Minibinder variants against a Tat pathway signal protein

An arginine stands at one end of the binding site on this Tat pathway signal protein, just ahead of a largely nonpolar strand. The 63-residue starting minibinder paired its first strand with that target strand and laid two helices against the adjoining sheet. All structures and binding outcomes here were predicted by computation, and none was measured in an assay.

Target sequence: MNRRALLAAPLALAATPALASGGGGGSSTSTFFRYPTVTANTFTSDGRRGVMTVETGVDIADPALLLRAQQSAPRVRAVFNILVQREAATLLPGQPPNVDRLSRQFQSAMNIILRQRGARLLIGTVMVV

Starting binder: MILIVNVGGKYFVLMAKSEEGKRLVPEIDSIVRSIPMTEIKRSKKIREALEKLLREAIRILAQ

Each candidate was made from the template, meaning the best design up to that point, and compared with it.

The first candidate carried K41S in the binder's second helix, where Lys41 formed a salt bridge with target Asp59 but also lay against target Arg120. The modelled interaction got much stronger, and this became the template. Ser41 hydrogen-bonded to Arg120, while binder Arg42 took over the bridge to Asp59. Relief of repulsion between two positive charges probably helped.

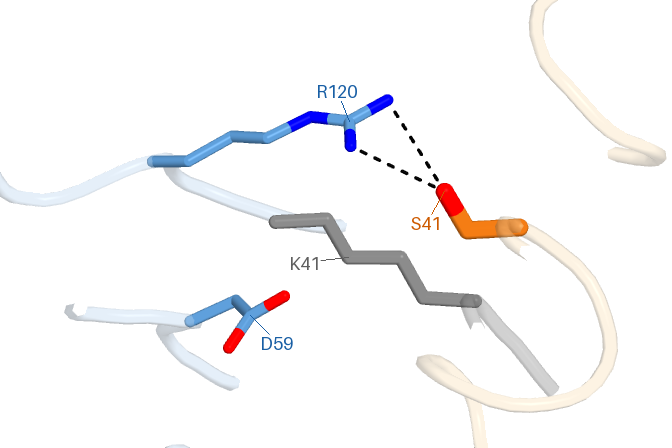
K41S beside target Asp59 and Arg120, with the old side chain gray, the new one orange and target residues blue. Here and below, any dashes link polar atoms that lie close in one sampled model; the text follows the consensus of the predictions, so the two can differ.

P36W replaced a binder loop proline that only grazed target Ala18. Predicted binding was essentially unchanged, and the template was kept. The tryptophan rested on target Thr29 and Phe32, but contacts lost elsewhere may have offset that gain.

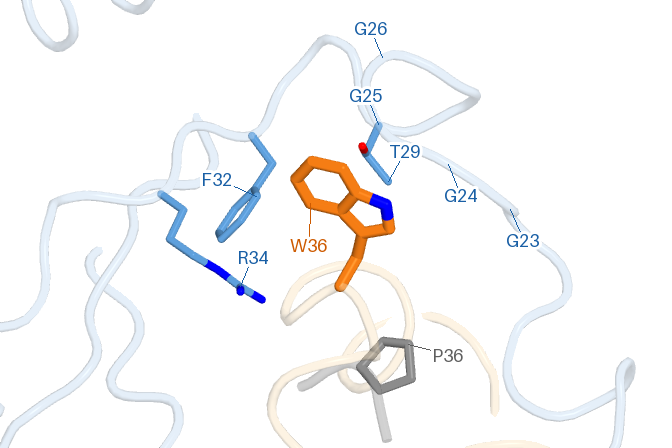
P36W with target Thr29, Phe32 and Arg34.

I4Q, V5S and S34I came together. Binder Ile4 lay against target Pro97 and Val99 and paired its backbone with Val126; binder Val5 brushed target Gly124 and Thr125, and binder Ser34 had no steady partner. The calculation strongly disfavored the set. No reliable bound arrangement emerged. Putting polar glutamine on a nonpolar patch was a plausible cause, though it was not tested alone.

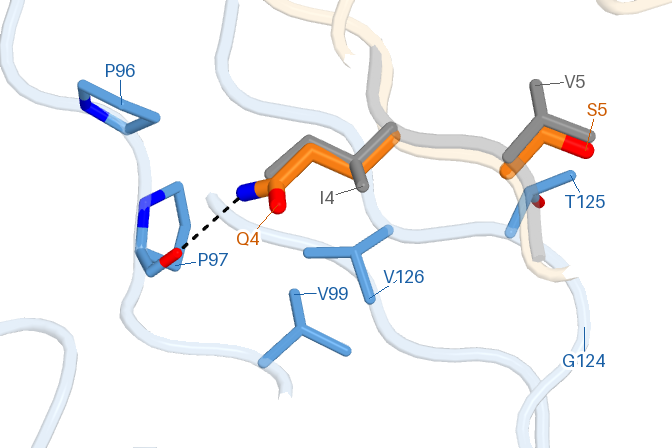
I4Q and V5S near target Pro97, Val99, Gly124 and Thr125.

I2M altered a first-strand residue that touched target Gly94 and Pro96. Expected affinity stayed about level, and the substitution was dropped. Methionine lay on target Gln95 and Pro96 and kept the backbone hydrogen bond to Val128, suggesting that either nonpolar side chain served.

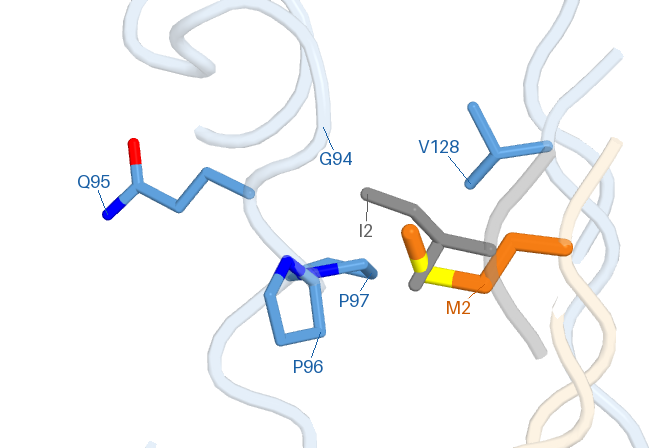
I2M with target Gly94, Gln95, Pro96 and Val128.

V32E changed a valine of the binder's first helix that sat against target Thr125. It was predicted to impair binding and was set aside. Glutamate still touched Thr125, but binder Tyr11 lost contact with target Asp100. A longer polar side chain may have been hard to accommodate beside the target strand.

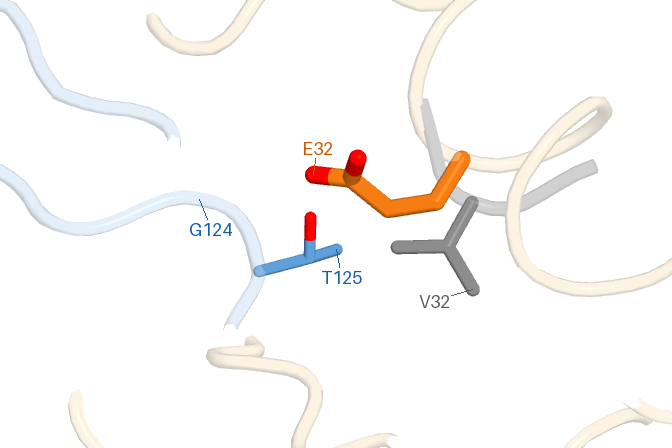
V32E beside target Gly124 and Thr125.

In the same helix, D29H replaced an aspartate that hydrogen-bonded to target Thr125 and touched Met127. It was predicted to stabilize the complex and was carried forward. Histidine kept the hydrogen bond and lay against both residues, although binder Leu3 and Val32 eased away from Thr125. The ring probably covered this partly nonpolar surface better than a carboxylate.

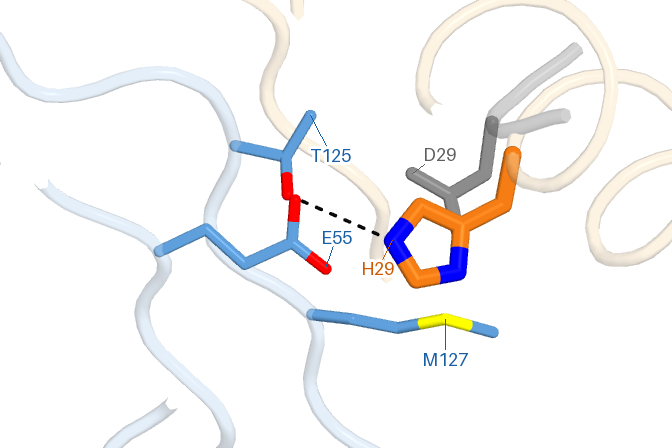
D29H with target Glu55, Thr125 and Met127.

Another candidate combined Y11F, L24Y and L53Y. Binder Tyr11 contacted target Val99, binder Leu24 had no consistent partner, and binder Leu53 met target Pro10. The modelled interaction got far weaker, so the template stood. The binder could not be placed with confidence. The two bulky new tyrosines may have disturbed helix packing, but the effects were not separated.

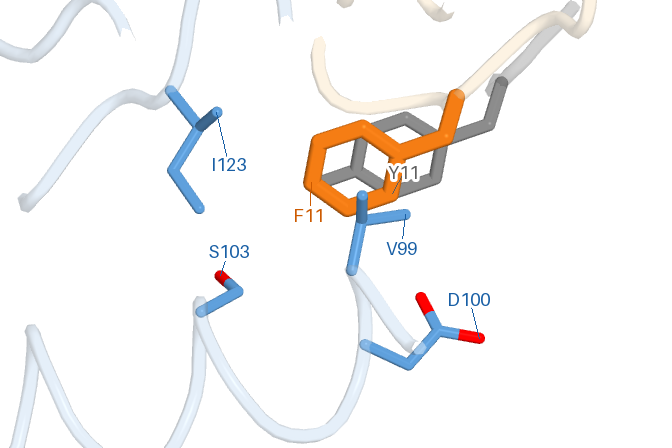
Y11F near target Val99, Asp100, Ser103 and Ile123.

V5K, E39R and I46R introduced positive charge. Binder Val5 skimmed target Gly124, while binder Glu39 and Ile46 made no lasting contact. Together the substitutions were expected to reduce affinity, and none was kept. Arg46 hydrogen-bonded to the backbone of target Thr16 and touched Pro17, whereas Lys5 and Arg39 made only glancing contacts. Binder His29 lost its hold on target Thr125, which may have outweighed the additions.

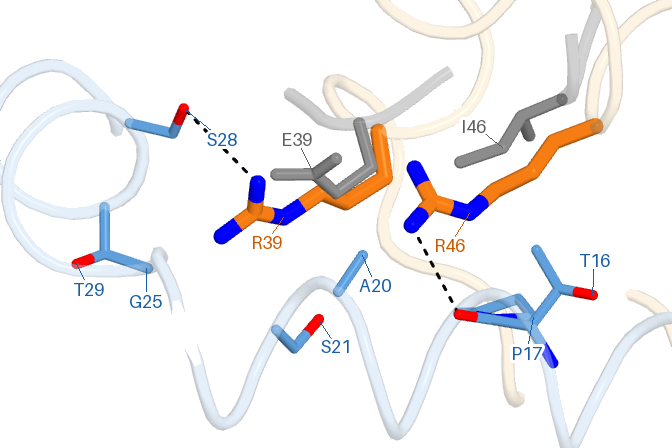
E39R and I46R with target Thr16, Pro17 and Ser21.

I4N, V32L and R33D were also tried jointly. Binder Ile4 covered target Pro97 and Val99, binder Val32 now only grazed target Thr125, and binder Arg33 formed a salt bridge with target Glu55, close to target Arg34. The combination was predicted to destabilize the complex severely and was discarded. It gave no dependable structure of the complex. Lost nonpolar packing at position 4 and an acid facing Glu55 were both possible reasons.

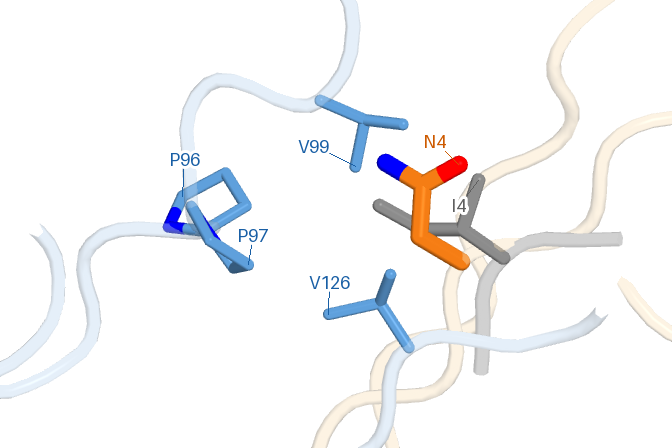
I4N beside target Pro96, Pro97, Val99 and Val126.

Y11F was then combined with T38H and S41E. The old tyrosine touched target Val99, the threonine touched target Phe32, and the serine by now scarcely reached target Arg120. This candidate was predicted to improve binding and became the template. Phe11 lay on target Val99 and Ile123, His38 stayed on Phe32, and Glu41 formed a salt bridge with Arg120 while resting against target Leu122. Charge pairing would fit the earlier benefit of removing lysine here, but S41E was not isolated.

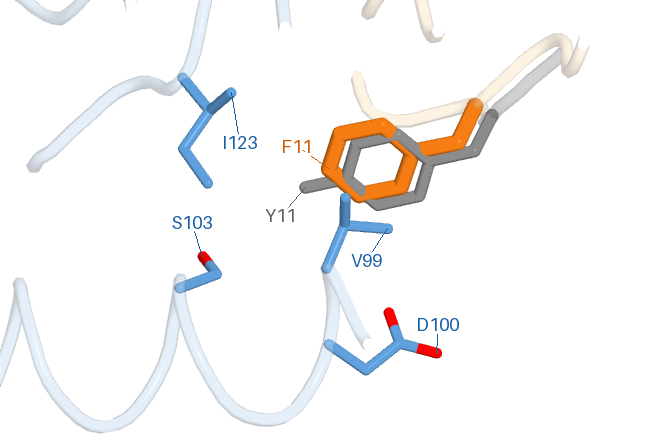
Y11F with target Val99, Asp100, Ser103 and Ile123.

E20Q neutralized a first-helix glutamate that had no steady target contact. The calculation was indifferent, and the template remained. Glutamine found no partner either, presumably because the position lay outside the interface.

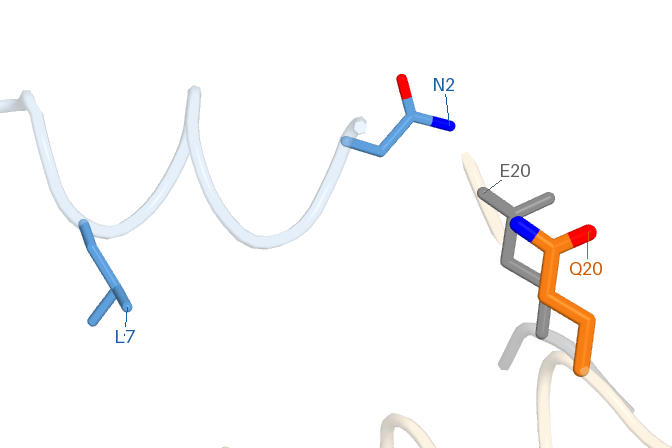
E20Q with target Asn2 and Leu7.

Further along that helix, E27G replaced a glutamate that formed a salt bridge with target Arg4. It was expected to reduce affinity sharply and was not adopted. No trustworthy binding geometry was found. Glycine both removes the charge and tends to loosen helices, and either effect could have been responsible.

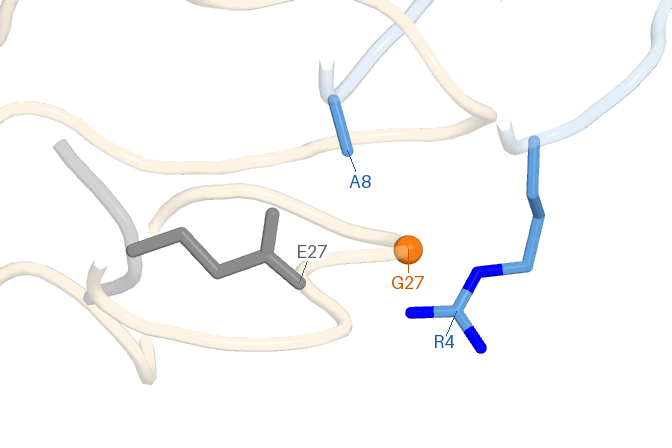
E27G laid onto the template's pose, near target Arg4 and Ala8.

In the binder's third helix, A49K changed an alanine that touched target Leu13. The modelled interaction was about as strong as before, and alanine was retained. Lysine made no steady contact, suggesting that the small contact it removed mattered little.

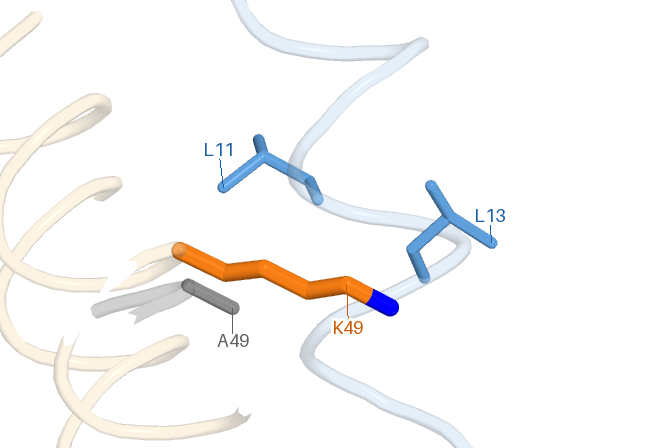
A49K beside target Leu11 and Leu13.

V32S exchanged the binder valine that lightly touched target Thr125. Predicted binding hardly moved, leaving the template in place. Serine made the same faint contact and was perhaps small enough to fit despite its polarity.

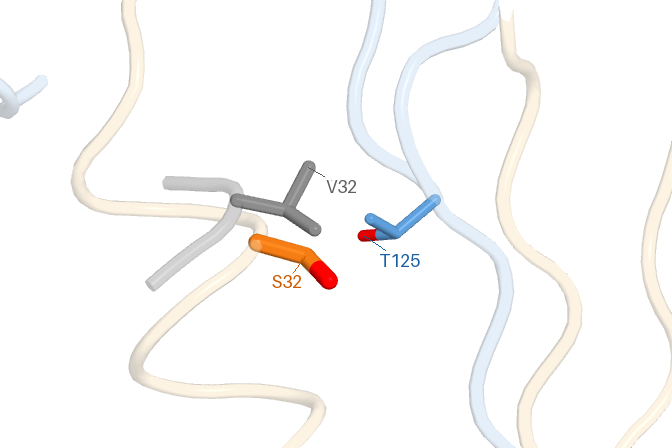
V32S beside target Thr125.

F11Y restored tyrosine where binder Phe11 lay against target Val99 and Ile123. The calculation had no clear preference, so phenylalanine stayed. Tyrosine kept the Val99 contact but lost Ile123. This implied that the earlier joint gain came mainly from T38H, S41E or both.

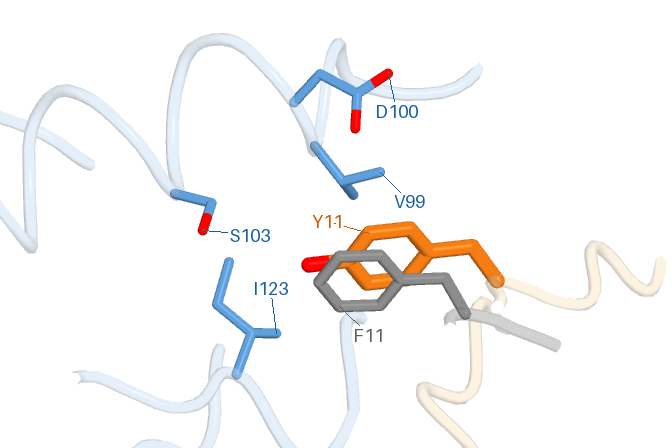
F11Y with target Val99, Asp100, Ser103 and Ile123.

V32N put an amide in place of the binder valine at the edge of target Thr125. It was predicted to impair binding greatly and was rejected. The binder had no well-defined placement. Polar groups larger than serine seemed to suit this position poorly, but valine's slight contact did not explain so large an effect.

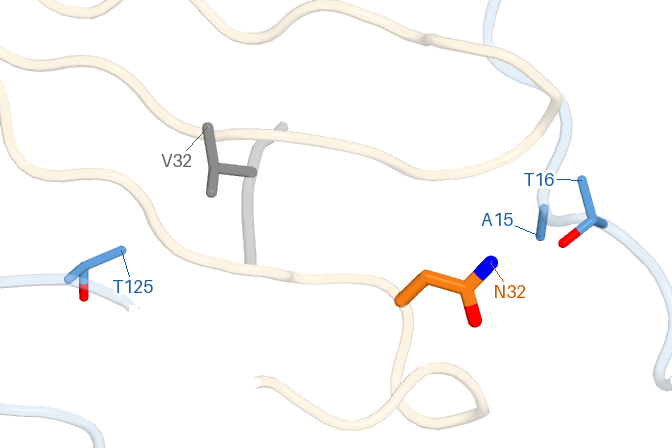
V32N with target Ala15, Thr16 and Thr125.

The best design was the candidate that added Y11F, T38H and S41E. It differed from the start by Y11F, D29H, T38H and K41E, and its modelled interaction was much stronger, with a confidently predicted interface.

Final binder: MILIVNVGGKFFVLMAKSEEGKRLVPEIHSIVRSIPMHEIERSKKIREALEKLLREAIRILAQ

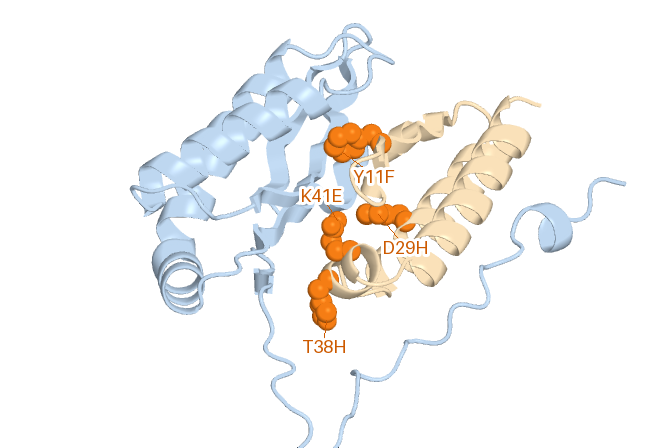
The final complex, with the target pale blue, the binder pale orange and side chains that differ from the start as orange spheres.

Overall, the predictions favored a binder whose first strand paired with target Gly124, Val126 and Val128 through the backbones of its own Asn6, Ile4 and Ile2. Nonpolar side chains surrounded that pairing: isoleucine or methionine at binder position 2 by target Pro96, and isoleucine at 4 and either phenylalanine or tyrosine at 11 by target Val99. Binder Met37, never varied, lay across the sheet around target Phe32 and Leu122, while nonpolar residues of the third helix met target Leu7, Leu11 and Leu13.

Among polar contacts, the calculation favored histidine at binder position 29 over target Thr125 and Met127. The preferred design also matched charges, pairing binder Glu27, Arg33 and Glu41 with target Arg4, Glu55 and Arg120, respectively. The predictions argued against lysine at binder position 41, glycine at 27, and glutamate or asparagine at 32, where valine or serine sufficed. Polar residues at position 4 also looked worth avoiding, though that evidence came only from combined substitutions.